# Side-chain changes in a minibinder against a glutaredoxin domain

The target was a eukaryotic glutaredoxin domain-containing protein: MAMTKAKEIVSSNSVVVFRRGFDGVLLSKSYCPFCDKVKQLLSQLGATYKAVELDAESDGSEIQSALAQWTGIRTVPNVFIGGNHIGGCDMTTALHKEGKLVPLLTEAGAVANSST

The starting design was a minibinder of 85 residues: SPNRPSGAEVRAAIRRADALMKKYKLNGPPSERTLRELYRMKRFLLRVRARANPELAFMVELEIAMLDQFIGEAKGVLERLRAAQ

Predicted complex (target, then binder):
């Protein structure tokens, strides 16, 4: 089922994939400017994350459909940190402005150092 | 109707729309031609959605949402370019 596959991508399909699933995962498309904005922010913060480019995945349309059903977010970007759904570009940006994004990334092991 | 698009045809339509948006991201600032071609793609996707079964129609609807987002960004850029003249 497409829902199961989307959840496996986000949370982990194996011990190795699961450990990376505690980092940040960004569901993306290669042409998307809002996706670029989120990538830029995460990189600026020194975060490690996995970007899944849905326009490059053979089943990307099915995955996006499952993500829309699961999260209510119909477009990309769609961000998960530590296996928890964050939202799109504006929610991720808002968390950063509130000082909440770096602690979430640190807790997930996506940033080695929580102090700036 | 016996003319319902297959899953393969729907995925191909979606890939075609993604390719068009990628092309215009790479080819510099948008123009009036950019907008005309994006709206032509939207009309095409609307026709595909209208003929597709509910599951496939939902996939097309998500692509239309991506296209609408891209069109909105392109229109904003074009408005700023015209204001700068």
């Amino acid at each position: 089922m497409a829902m199961t596959k989307a959840k496996e991508i986000v949370s982990s399909n194996s011990v190795v994939v699961f450990r990376r699933g505690f980092d940040g995962v960004l569901l993306s498309k290669s042409y998307c400017p809002f996706c670029d904005k989120v990538k830029q922010l995460l990189s600026q913060l020194g975060a490690t994350y996995k970007a899944v480019e849905l326009d490059a995945e053979s089943d990307g349309s099915e995955i996006q459909s499952a993500l829309a059903q699961w999260t209510g977010i119909r477009t990309v970007p769609n961000v998960f940190i530590g296996g928890n759904h964050i939202g799109g570009c504006d929610m991720t940006t808002a968390l950063h402005k509130e000082g909440k994004l770096v602690p979430l990334l640190t807790e997930a092991g996506a940033v080695a150092n929580s102090s700036t | 109707s016996p003319n319902r698009p297959s899953g393969a045809e729907v995925r191909a339509a979606i890939r075609r729309a993604d390719a068009l948006m990628k092309k215009y991201k790479l080819n510099g600032p948008p123009s009036e031609r950019t907008l005309r071609e994006l709206y032509r793609m939207k009309r095409f996707l609307l026709r595909v959605r209208a003929r597709a079964n509910p599951e496939l129609a939902f996939m097309v609807e998500l692509e239309i949402a991506m296209l609408d987002q891209f069109i909105g960004e392109a229109k904003g850029v074009l408005e700023r370019l015209r204001a700068a003249q």

All structures and binding outcomes here were predicted by computer, and none was measured in an experiment.

The site centered on a target loop carrying Lys29, Ser30 and Tyr31. The binder met it with helices 1 and 3, surrounding Tyr31 with its own Asp18, Met21, Lys22, Lys25, Met66 and Phe70. Helix 3 also reached the target's Phe34 at one end and the target helix bearing Ser65 and Ala68 at the other. Salt bridges tied the binder to the target's acidic Asp36 and Glu62 and its basic Lys29 and Arg74.

## A65V

In binder helix 3, valine replaced Ala65, which only grazed the target's Thr75. The variant ranked about level with the start, and alanine stayed.

Val65 brushed the target's Arg74 and Thr75 without settling against either. Its extra methyl groups probably buried too little surface to matter.

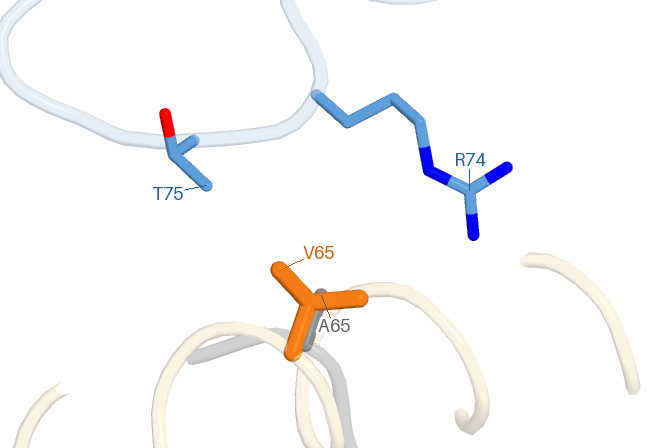
A65V beside target Arg74 and Thr75, with the old side chain in gray, the new one in orange and the target's residues in blue. Throughout, dashed lines are the polar contacts of just the one model drawn; the text follows the consensus of the predictions, so the two can differ.

## R11K

Arg11, in binder helix 1, formed a salt bridge with the target's Glu62 and was changed to lysine. This variant ranked higher and became the best design so far.

Lys11 kept the bridge, and farther along the interface the binder's Met66 gained contact with the target's Cys32. The shorter side chain may have let the binder seat itself differently, but the contacts gave no clear explanation.

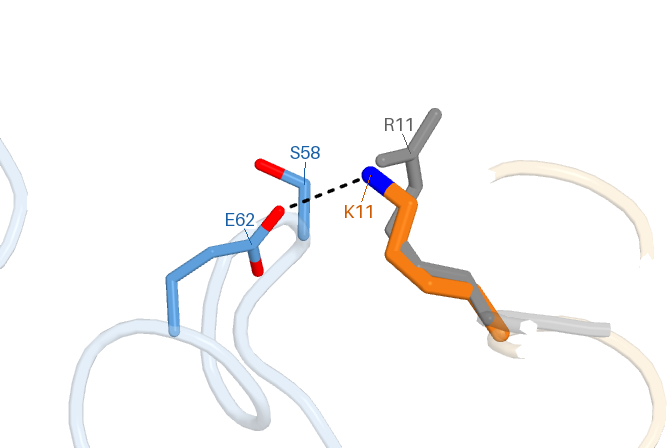
R11K with target Ser58 and Glu62.

## E63K

Lysine replaced Glu63 of binder helix 3, the salt-bridge partner of the target's Lys29. The variant was predicted to bind far more weakly, so glutamate was retained.

The binder could no longer be placed reliably on the target. Reversing the charge would turn an attraction to Lys29 into a repulsion near the middle of the site, which was the likely cause.

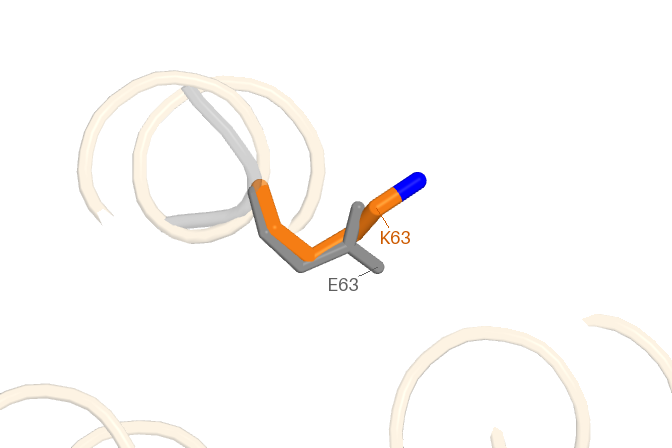
E63K, with the previous binder superimposed on the new pose.

## M21V/E73I

In the best design so far, the binder's Met21 in helix 1 lay against target Tyr31, and its Glu73 in helix 3 against target Pro33. They became valine and isoleucine, respectively. The pair ranked far lower and was dropped.

No dependable bound arrangement emerged. Valine may have been too short to reach Tyr31, and both new residues branch at the beta carbon, which helices tend to disfavor. Neither mutation was tested alone, so their shares remained unknown.

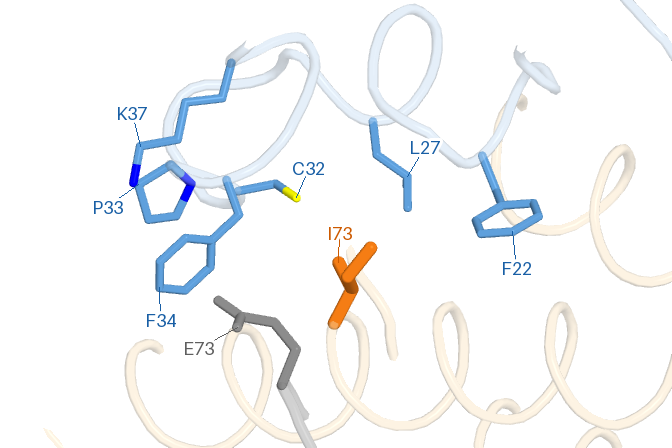
E73I among target residues including Pro33, Phe34 and Lys37.

## E73H

The binder's Glu73, resting on target Pro33, was next changed to histidine. The mutation was computed to be favorable and was carried forward with R11K.

His73 also lay against Pro33, while the binder's Met66 lost its contact with target Cys32, so that contact was evidently dispensable. A largely neutral ring may suit the nonpolar face of proline better than a carboxylate does, although the contacts alone did not account for the gain.

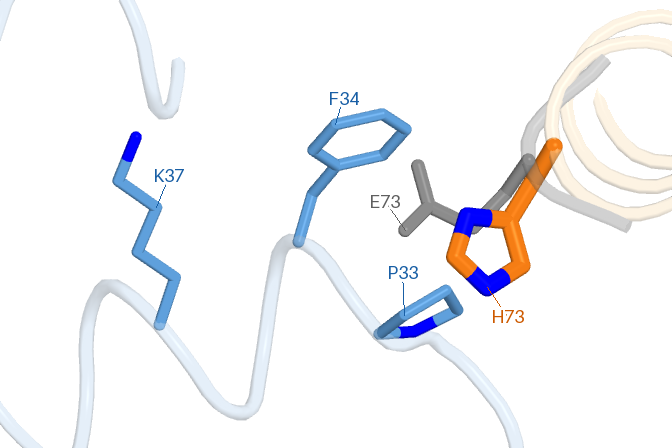
E73H next to target Pro33, Phe34 and Lys37.

## K25L

Leucine took the place of Lys25 in binder helix 1. On the target, that lysine hydrogen-bonded to the Ser30 backbone, leaned on Tyr31 and formed a salt bridge with Asp36. Predicted binding was far weaker, and the mutation was discarded.

The position of the binder became uncertain. Leucine offers hydrocarbon but no charge or side-chain hydrogen-bond donor, which suggested that the lysine's amino group mattered here.

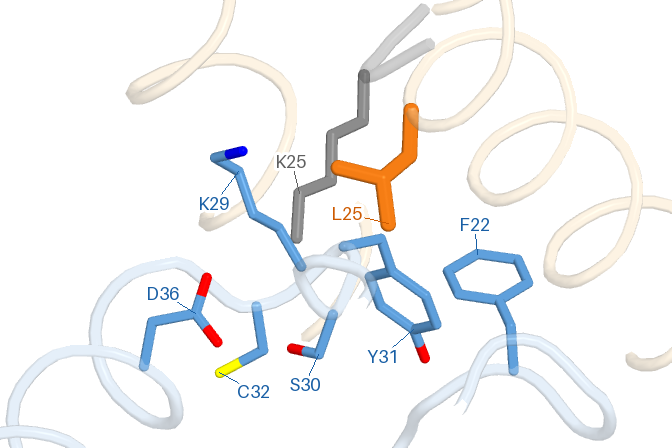
K25L with target residues including Ser30, Tyr31 and Asp36.

## M66V/H73T

In binder helix 3, valine replaced Met66, which touched target Tyr31, Thr75 and Val76, and threonine replaced His73, which touched target Pro33. The variant ranked far below the best design so far and was set aside.

Val66 still met Tyr31 and Thr75 but no longer Val76, and Thr73 only skimmed Pro33 and Phe34. The shorter, branched side chains probably loosened the fit, though either could have caused most of the loss.

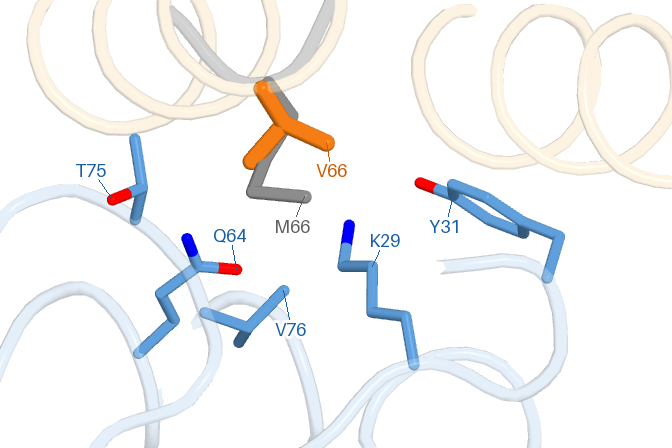
M66V with target residues including Tyr31, Thr75 and Val76.

## K25Y/F70R

The binder's Lys25, which engaged target Ser30, Tyr31 and Asp36, became tyrosine. Its Phe70, which met Tyr31 from helix 3, became arginine. Together they were computed to be strongly unfavorable, and neither was kept.

The modelled complex was too uncertain for new contacts to be read. Removing the partner of Asp36 while putting a charge into the nonpolar cover of Tyr31 could have disturbed the grip of both helices.

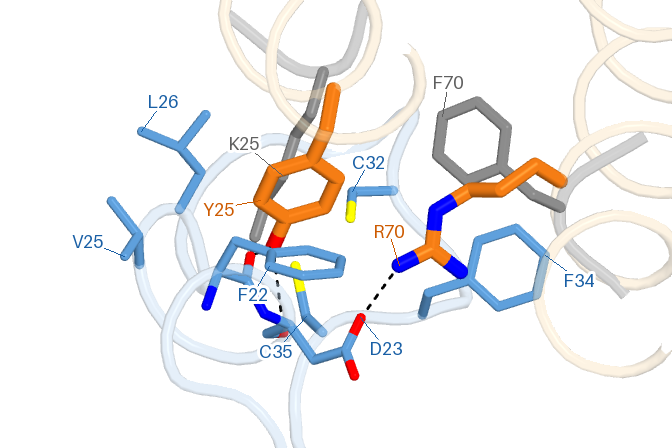
K25Y/F70R, with the previous binder overlaid on the new pose, near target residues including Phe22, Cys32 and Phe34.

## L62F/A65L

Leu62 of binder helix 3 nestled among the target's Gln64, Ser65, Ala68 and Arg74, while the binder's Ala65 lightly touched target Thr75. They were enlarged to phenylalanine and leucine, respectively. This variant was predicted to bind much more weakly and went no further.

It had no well-defined placement on the target. Crowding was a plausible reason, since both positions gained bulk one helical turn apart, but their effects could not be separated.

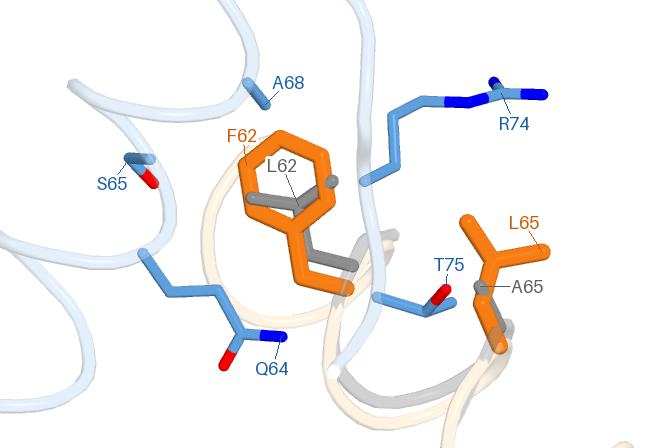
L62F/A65L with target Gln64, Ser65, Ala68, Arg74 and Thr75.

## Q69S

Gln69, in binder helix 3, lay against the target's Phe34 and was shortened to serine. The variant ranked far lower, so glutamine remained.

Ser69 hardly reached the ring. Although glutamine is polar, its methylene groups and flat amide can cover an aromatic surface, and serine was probably too small to do so.

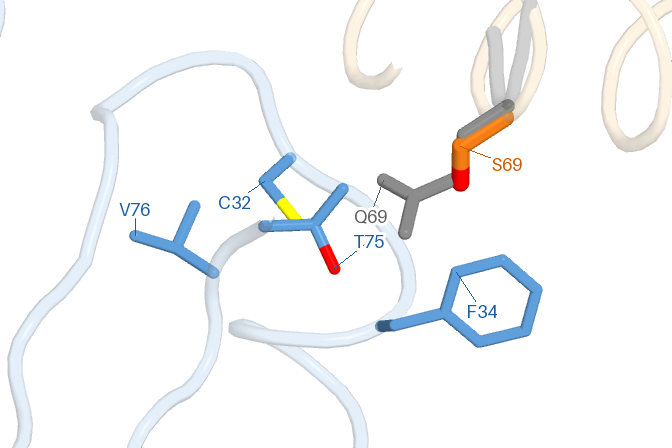
Q69S with target Cys32, Phe34, Thr75 and Val76.

## K22R

Arginine replaced Lys22 of binder helix 1, which rested on the target's Tyr31. The variant was predicted to bind more tightly, and K22R joined R11K and E73H in the best design so far.

Arg22 preserved the tyrosine contact and added a salt bridge to the target's Asp55. Its longer reach and broad guanidinium group apparently let it serve both partners at once.

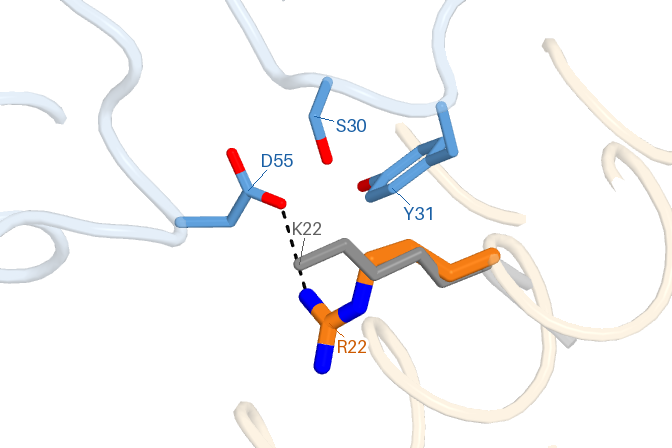
K22R beside target Ser30, Tyr31 and Asp55.

## G7R/A65D

Gly7 in binder helix 1, which had no lasting contact with the target, became arginine. The binder's Ala65, just within reach of target Thr75, became aspartate. The combination ranked higher, and both mutations were carried forward.

Arg7 formed a salt bridge with target Glu62, and Asp65 formed one with target Arg74. Matching these charges from little-used positions probably helped, but neither mutation could be credited individually.

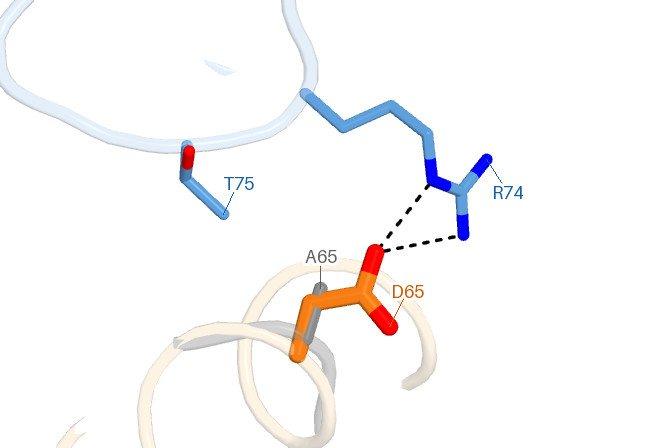
A65D beside target Arg74 and Thr75.

## R22S/D65E

Serine replaced the binder's Arg22, which touched target Tyr31 and paired with Asp55. Glutamate replaced the binder's Asp65, which paired with target Arg74. The change was computed to be highly unfavorable and was not adopted.

Glu65 kept the bridge and also lay along Arg74, whereas Ser22 lost Asp55 and made only glancing contact with Ser30 and Tyr31. That pointed to position 22 as the likelier cause, without isolating it.

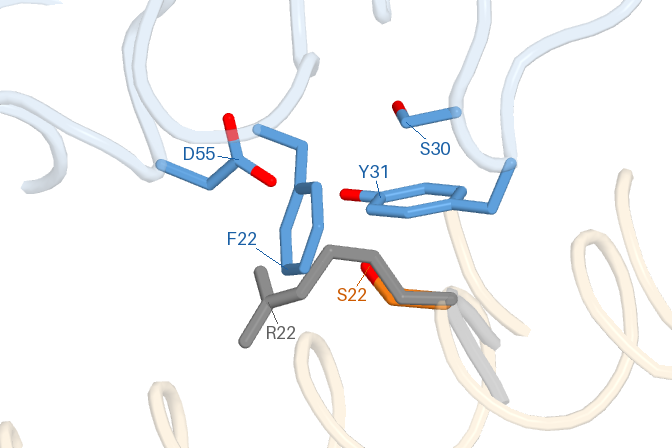
R22S with target Phe22, Ser30, Tyr31 and Asp55.

## D18A

Asp18 of binder helix 1 sat against the target's Lys29, Tyr31 and Asp55, with a salt bridge to the lysine and a hydrogen bond to the tyrosine. With alanine there, the design ranked far lower, and aspartate was kept.

Ala18 merely brushed target Arg20 and Tyr31. Elsewhere, the binder's Lys11, Leu62 and Met66 lost close packing with target Glu62, Ala68 and Thr75, respectively. Such scattered losses suggested that Asp18 helped hold the whole binder in register.

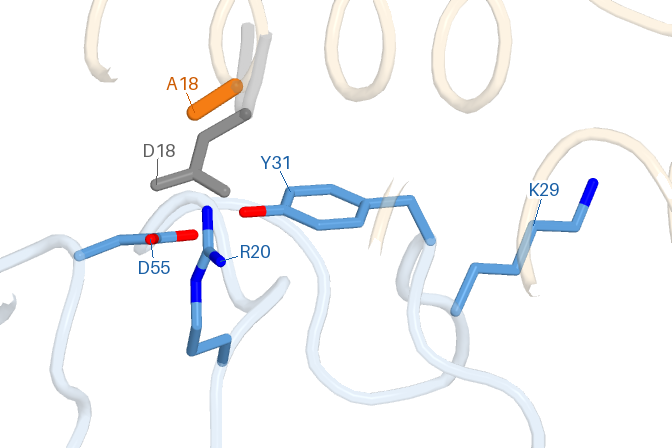
D18A with target Arg20, Lys29, Tyr31 and Asp55.

## R22I

The binder's Arg22, spanning target Tyr31 and Asp55, was changed to isoleucine. This variant was predicted to bind more weakly, leaving arginine in place.

Ile22 maintained contact with Tyr31 but could not form the salt bridge. Alongside the lysine and serine variants, this suggested that position 22 contributed both by covering the ring and by reaching the acid.

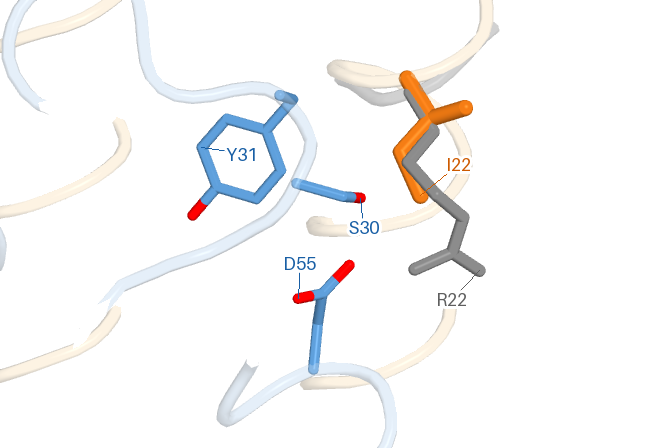
R22I next to target Ser30, Tyr31 and Asp55.

## L62Q

Glutamine replaced the binder's Leu62 amid target Gln64, Ser65, Ala68 and Arg74. The mutation was computed to be very unfavorable, and leucine stayed.

Gln62 lost contact with Ala68 but kept the others and hydrogen-bonded to the backbone and side chain of Ser65. The binder's Phe58 also gained contact with target Arg74. The new hydrogen bonds probably did not repay the cost of taking an amide out of water and giving up leucine's nonpolar fit.

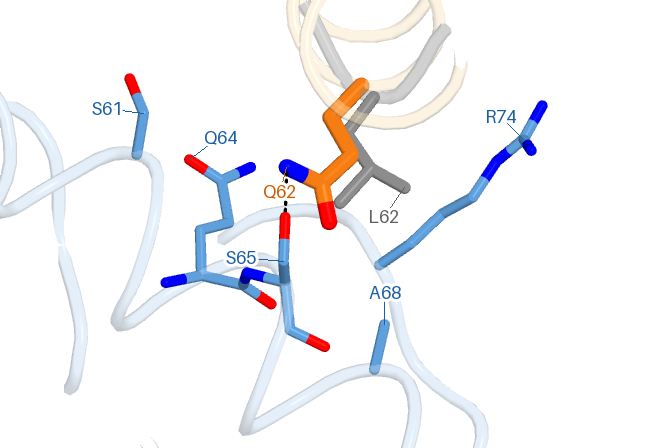
L62Q among target Ser61, Gln64, Ser65, Ala68 and Arg74.

## K25Y

The binder's Lys25, in contact with target Ser30, Tyr31 and Asp36, became tyrosine, this time as a single mutation. The variant ranked far lower and was not kept.

Tyr25 touched target Tyr31, Pro33 and Asp36, but a hydrogen bond replaced the salt bridge to Asp36, and the bond to the Ser30 backbone disappeared. The binder's Asp18 also lost its packing against target Lys29. As with leucine, a neutral side chain seemed unable to stand in for lysine.

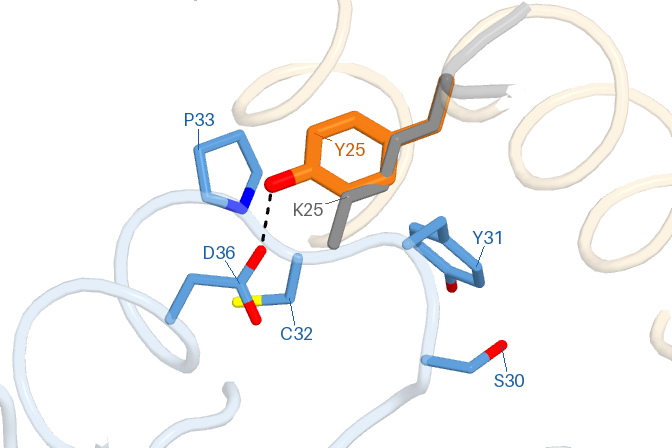
K25Y with target Ser30, Tyr31, Cys32, Pro33 and Asp36.

## G7R/R11K/K22R/A65D/E73H

The best design overall carried these mutations and ranked far higher than the start, with a confidently modelled interface.

Its sequence was: SPNRPSRAEVKAAIRRADALMRKYKLNGPPSERTLRELYRMKRFLLRVRARANPELAFMVELEIDMLDQFIGHAKGVLERLRAAQ

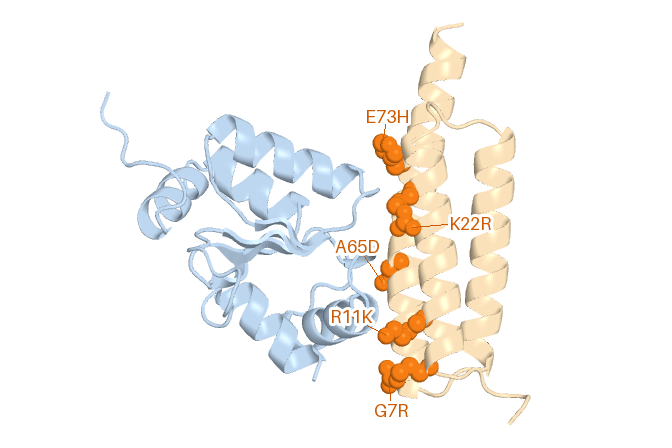
The whole final complex, with the target in pale blue, the binder in pale orange and the side chains of G7R/R11K/K22R/A65D/E73H as orange spheres.

The predictions favored a binder that enclosed the target's Tyr31 and matched the charges around it. In helix 1, that meant aspartate at 18 for target Lys29 and Tyr31, arginine at 22 for Tyr31 and Asp55, and lysine at 25 for Ser30 and Asp36. The binder's Met21, Met66 and Phe70 supplied large nonpolar side chains around the ring, though each was changed only alongside another mutation.

In helix 3, the favored residues were leucine at 62 against target Ala68, glutamate at 63 for Lys29, glutamine at 69 to reach Phe34, and histidine at 73 against Pro33. Toward the edge, lysine at 11 suited target Glu62, and arginine at 7 with aspartate at 65 was favored as a pair, facing Glu62 and Arg74.

The changes to avoid, by these predictions, were removing or reversing charges at binder positions 18, 22, 25 and 63, shortening side chains that covered the target's aromatic rings, putting a polar amide at 62, and enlarging 62 and 65 together.